# Reading a nanobody interface, swap by swap

One lysine stands out on the target, a DUF1320 domain-containing protein from Pseudomonadaceae, because three side chains of the starting nanobody meet it at once. It belongs to a helical surface that mixes charged residues with tyrosines. Every structure and outcome here is a computer prediction, untested by experiment.

Target sequence: MSYATYQNYLDEFGTDDVPEDGESRIPRAIEKSSRLADSYIRAGGLATPLVDELAIGDIRGHVLDIARYYAWSDNPGDELRKRYEDATRWFEGLASGRNRLQTSEQSSVKTGFHNVRIIRS

Starting nanobody: QVQLQESGGGLVQAGGSLRLSCTTSGFASYIPYISWFRQAPGEEREFVGAIDTVDGTTDYADSVKGRFTISRDNAKNTFYLQMNSLKTEDTAVYYCAASLFPGTRKLSDFRYWGQGTQVTVSS

Numbering runs sequentially along each chain and follows no antibody scheme. The lysine is the target's Lys32, met by Asp52, Val54 and Asp55 of the binder's CDR2 loop. CDR1 lies against the target's Tyr40, and CDR3 against its Arg81 and Tyr84. This nanobody is the first working design, replaced whenever a variant scores above it. All swaps are in the binder.

## Asp52→Asn, Phe101→Ser and Asp109→Tyr

What happens when Asp52→Asn in CDR2 joins Phe101→Ser and Asp109→Tyr in CDR3?

Prediction: The variant scores far below the working design. The aspartates originally form salt bridges with the target's Lys32 and Arg81, while Phe101 rests against its Tyr69, Arg81, Tyr84 and Glu85. The variant cannot be placed reliably, and the three effects cannot be separated here.

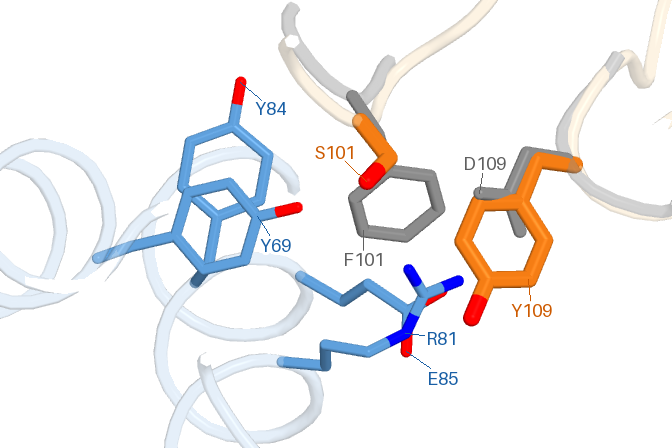
Phe101→Ser and Asp109→Tyr are laid onto the earlier pose, with old side chains gray, new ones orange, and the target's Tyr69, Arg81, Tyr84 and Glu85 blue. The close-ups each come from a single predicted structure, whose polar contacts are dashed; the text follows the consensus of the predictions, so the two can differ.

## Phe101→Ser

What does Phe101→Ser do alone?

Prediction: It is strongly deleterious, by the model, and again no dependable pose emerges. Small, polar serine presumably cannot replace a ring that touches two target tyrosines and two long charged side chains.

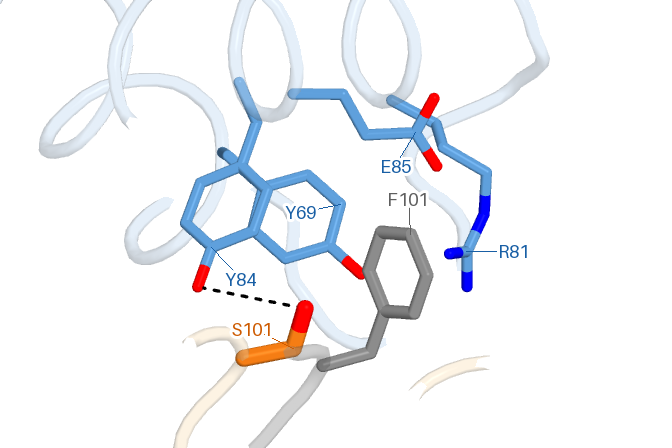
Phe101→Ser is shown with the target's Tyr69, Arg81, Tyr84 and Glu85.

## Phe101→Met

How does Phe101→Met, which keeps a large nonpolar side chain, compare?

Prediction: Computed affinity is far lower, and the binder's placement is uncertain. Methionine is flexible and has no flat aromatic face, which suggests that this spot needs shape as well as hydrophobicity.

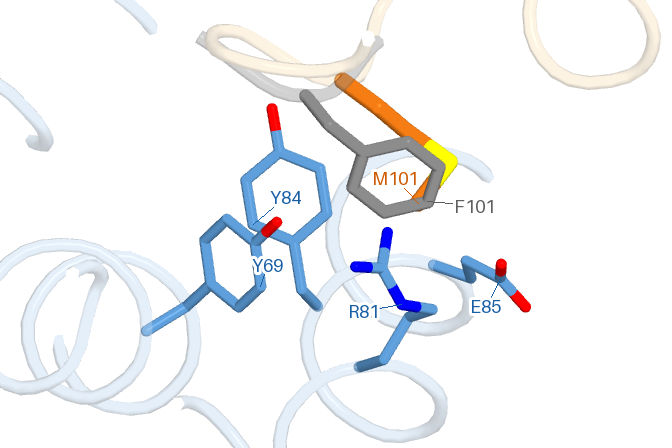
Phe101→Met appears among the target's Tyr69, Arg81, Tyr84 and Glu85.

## Tyr30→Leu

What follows from Tyr30→Leu in CDR1?

Prediction: The variant scores above the working design and takes its place. Tyrosine lies against the target's Tyr40, Ala43 and Glu92. Leucine keeps the first two contacts and adds a backbone hydrogen bond to Tyr40. Elsewhere, the binder's Phe27 reaches the target's Ser96, and the binder's Arg111 forms a salt bridge with Glu92. The smaller side chain may give these residues room to settle.

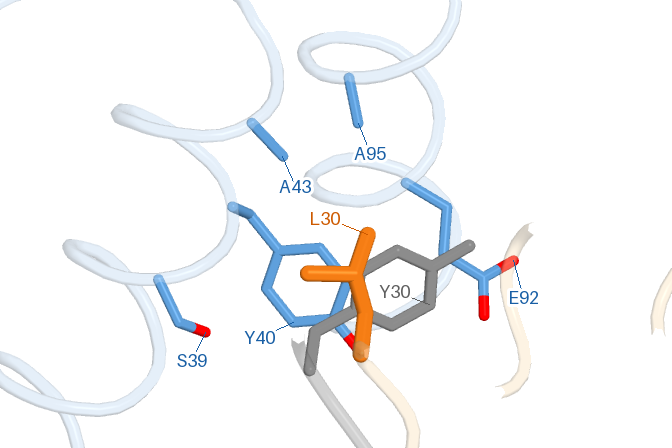
Tyr30→Leu is drawn with the target's Ser39, Tyr40, Ala43, Glu92 and Ala95.

## Val54→Ile, Leu100→Ile and Phe110→Tyr

How does Val54→Ile in CDR2 fare together with Leu100→Ile and Phe110→Tyr in CDR3?

Prediction: Modelled affinity is higher, so all three are carried forward. Ile54 keeps valine's contacts with the target's Lys32 and Leu36 and adds Arg35. Ile100 retains a backbone hydrogen bond to the target's Tyr84 and now also nestles against Tyr84, Glu85 and Thr88. Neither residue at 110 makes lasting contact.

The binder's Pro102 also meets the target's Tyr70, while Arg111 loses its salt bridge. Closer packing plausibly explains the gain, but no single swap can be credited.

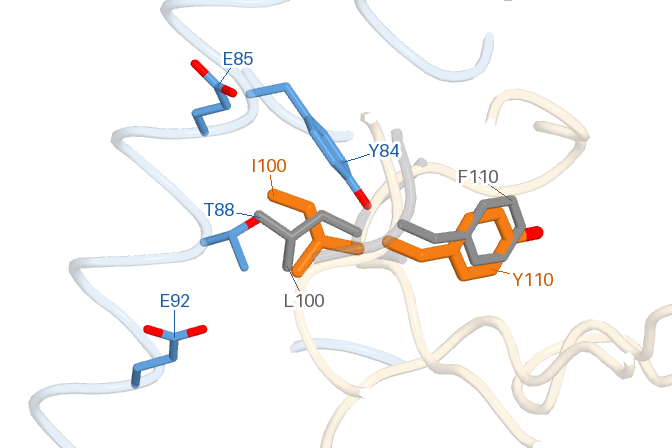
Leu100→Ile and Phe110→Tyr appear with the target's Tyr84, Glu85, Thr88 and Glu92.

## Phe101→Ser beside Ile100

With isoleucine now next door, what does Phe101→Ser do?

Prediction: The variant is far less likely to bind, by the model, and has no trustworthy pose. The added packing nearby apparently cannot make up for the ring's contacts.

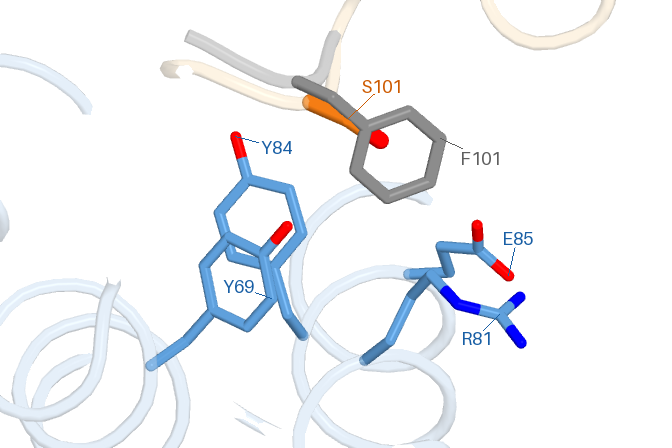
Phe101→Ser is seen against the target's Tyr69, Arg81, Tyr84 and Glu85.

## Ile31→Met

Does Ile31→Met in CDR1 make a difference?

Prediction: The swap is predicted to be beneficial and joins the working design. Both side chains only graze the target's Tyr40 and Glu92, so their own contacts do not explain it. The salt bridge from the binder's Arg111 to Glu92 returns, hinting at an indirect effect.

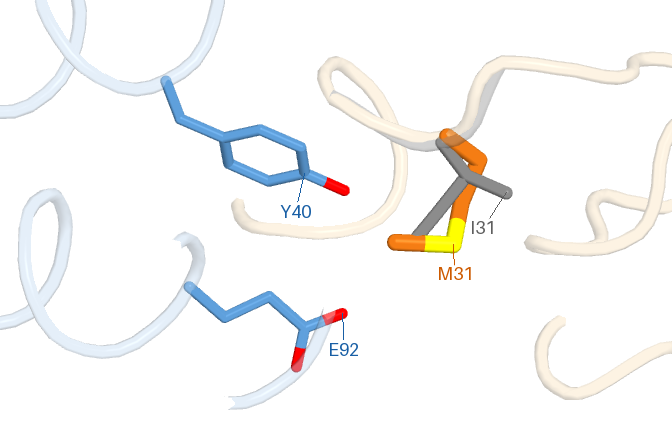
Ile31→Met is shown near the target's Tyr40 and Glu92.

## Leu30→Phe

What if Leu30→Phe puts a ring back at this CDR1 position?

Prediction: Expected affinity is lower, and Leu30 stays. Phenylalanine keeps the contacts with the target's Tyr40 and Ala43 and even adds Ala95, so lost contacts are not the explanation. Both aromatic residues trail leucine here, suggesting that a ring fits less comfortably.

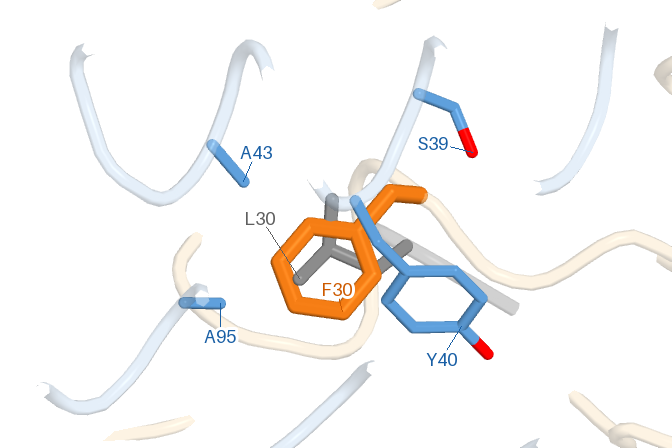
Leu30→Phe appears beside the target's Ser39, Tyr40, Ala43 and Ala95.

## Asp55→Ile

How does CDR2 respond to Asp55→Ile?

Prediction: This variant scores below the working design. Isoleucine touches the target's Lys32 but cannot form aspartate's salt bridge, and the binder's Phe27 parts from the target's Ser96. Losing the charge pair is the likely cost.

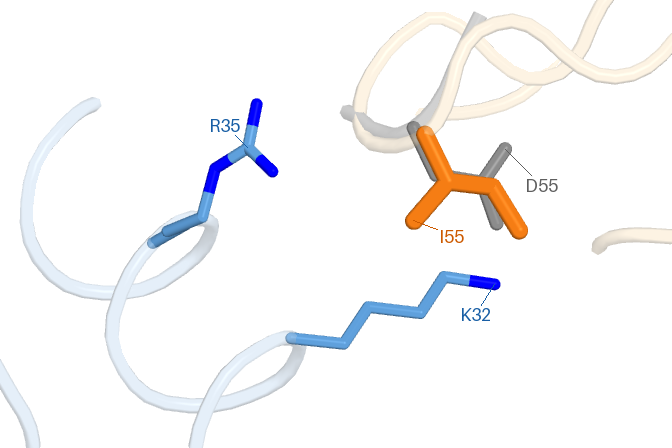
Asp55→Ile is drawn with the target's Lys32 and Arg35.

## Ile54→Tyr, Asp55→Glu and Phe101→Asp

What comes of combining Ile54→Tyr, Asp55→Glu and Phe101→Asp?

Prediction: The combination is predicted to be strongly deleterious, with no reliable pose to inspect. It alters two partners of the target's Lys32 and puts a negative charge where the ring meets the target's Glu85. Other swaps at 101 make that change a suspect, but it is not isolated.

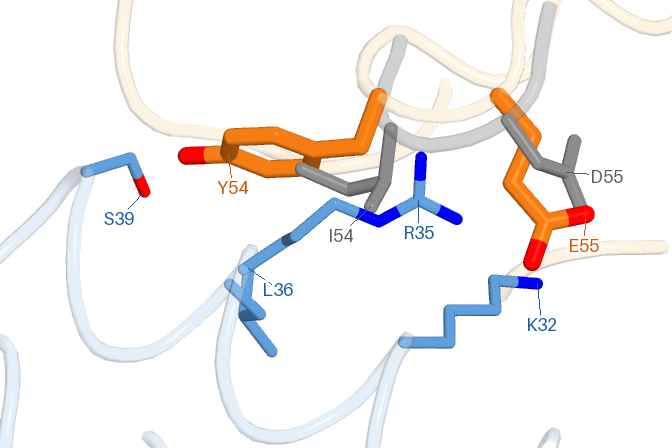
Ile54→Tyr and Asp55→Glu are laid onto the earlier pose beside the target's Lys32, Arg35, Leu36 and Ser39.

## Phe101→Asn

Where does Phe101→Asn, with its polar amide, rank?

Prediction: It scores below the working design. Asparagine trades the ring's broad packing for a hydrogen bond to the target's Glu85. The binder's Leu30 regains a backbone hydrogen bond to the target's Tyr40, but Ile54 and Ile100 lose packing against the target's Arg35 and Tyr84, respectively. The hydrogen bonds may soften the loss without repaying it.

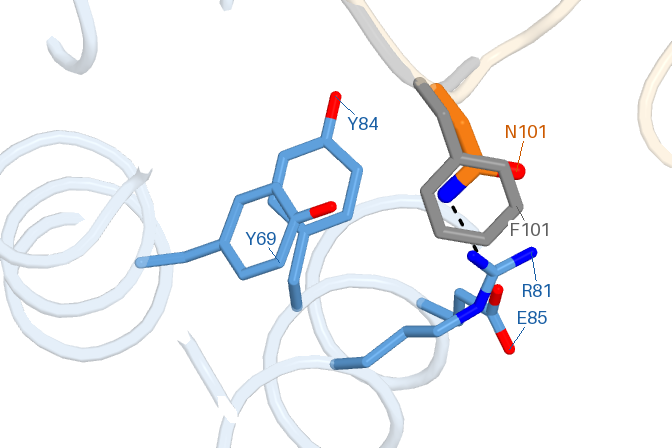
Phe101→Asn is shown among the target's Tyr69, Arg81, Tyr84 and Glu85.

## Ile54→Phe

What does the extra bulk of Ile54→Phe do in CDR2?

Prediction: Computed affinity is much lower. Phenylalanine still touches the target's Lys32 and Arg35 but misses Leu36. The binder's Pro32 also loses Leu36, and Asp55 loses its salt bridge. In CDR1, Phe27 shifts from the target's Ser96 to Glu92, and Leu30 picks up the target's Ser39. The ring seems to push the interface out of register.

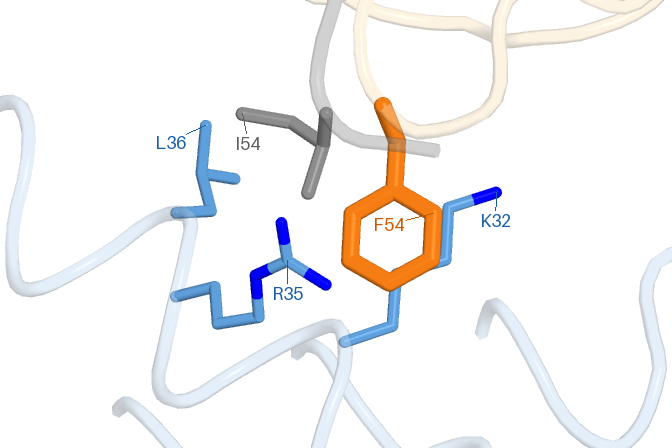
Ile54→Phe appears with the target's Lys32, Arg35 and Leu36.

## Pro102→Ser

How does Pro102→Ser affect CDR3?

Prediction: The variant is less likely to bind, by the model. Proline sits against the target's Tyr70, whereas serine merely brushes its Lys32. Proline also restricts the backbone, which may help position the neighbouring Phe101.

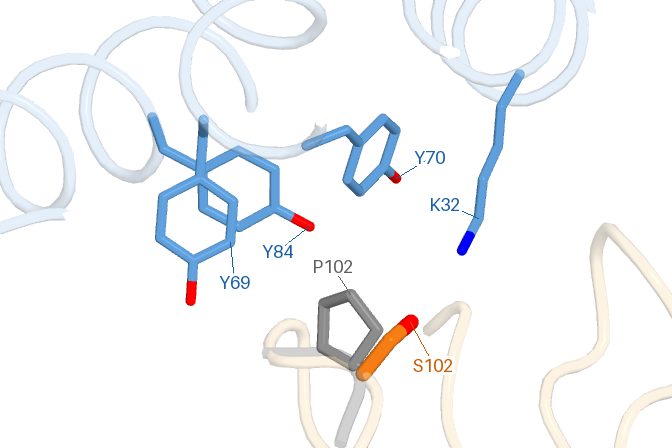
Pro102→Ser is drawn with the target's Lys32, Tyr69, Tyr70 and Tyr84.

## Asp55→Tyr

What happens when Asp55→Tyr offers the lysine an aromatic neighbour?

Prediction: The variant scores far below the working design. Tyrosine leans on the target's Lys32 and hydrogen bonds to its backbone, but the salt bridge is gone. As with isoleucine, neutral contact seems a poor substitute for charge, and bulk may add to the cost.

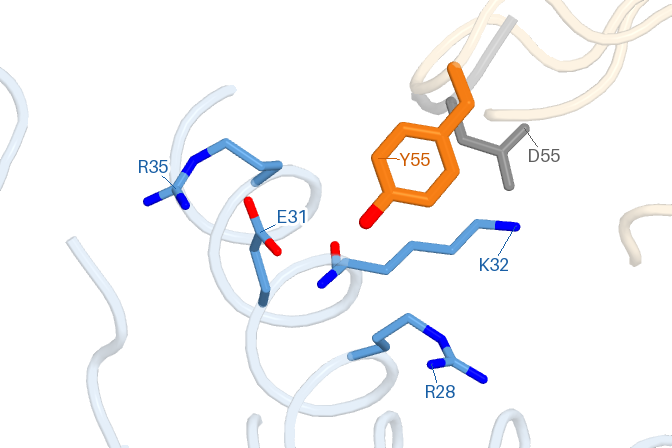
Asp55→Tyr is shown beside the target's Arg28, Glu31, Lys32 and Arg35.

## Phe101→Pro

How does Phe101→Pro, a different kind of ring, fare?

Prediction: Modelled affinity is far lower. Of phenylalanine's target partners, proline keeps only Arg81. The binder's Pro102 picks up Tyr69, but Pro32 and Ile100 lose the target's Leu36 and Glu85, respectively. Proline is probably too short and may reshape the loop.

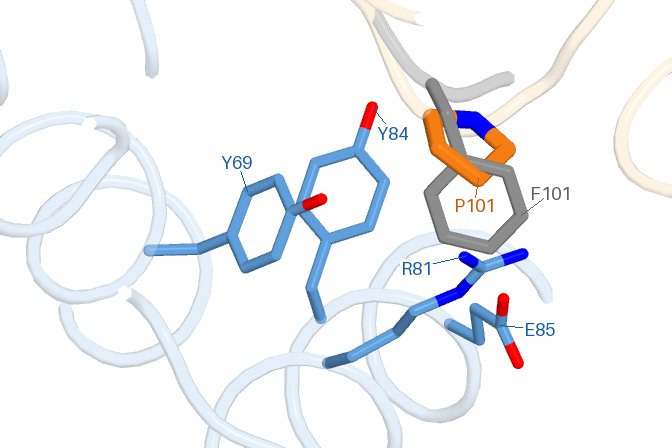
Phe101→Pro appears with the target's Tyr69, Arg81, Tyr84 and Glu85.

## What this target wants

The best design is the Ile31→Met variant, which also carries Tyr30→Leu, Val54→Ile, Leu100→Ile and Phe110→Tyr. It scores far above the start, and its interface is predicted with confidence.

Final sequence: QVQLQESGGGLVQAGGSLRLSCTTSGFASLMPYISWFRQAPGEEREFVGAIDTIDGTTDYADSVKGRFTISRDNAKNTFYLQMNSLKTEDTAVYYCAASIFPGTRKLSDYRYWGQGTQVTVSS

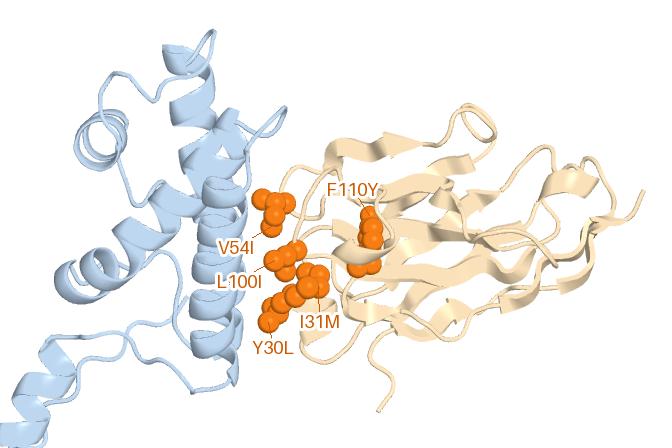
The whole final complex shows the target in pale blue and the binder in pale orange, with side chains that differ from the start as orange spheres.

The predictions favor phenylalanine at binder position 101, set against the target's Tyr69, Arg81, Tyr84 and Glu85, and proline at 102 against Tyr70. They prefer branched aliphatic side chains to rings at 30 and 54: leucine by the target's Tyr40 and Ala43, and isoleucine by its Lys32, Arg35 and Leu36. Methionine is favored at 31, perhaps indirectly, while Ile100 and Tyr110 are supported only as part of a group.

Charge pairs complete the modelled interface. The binder's Asp52 and Asp55 meet the target's Lys32, Asp109 meets Arg81, and Arg111 meets Glu92, though only Asp55 is tested alone. The predictions argue against neutralizing Asp55, placing aromatic bulk at 30 or 54, giving up Pro102 and, most consistently, replacing Phe101.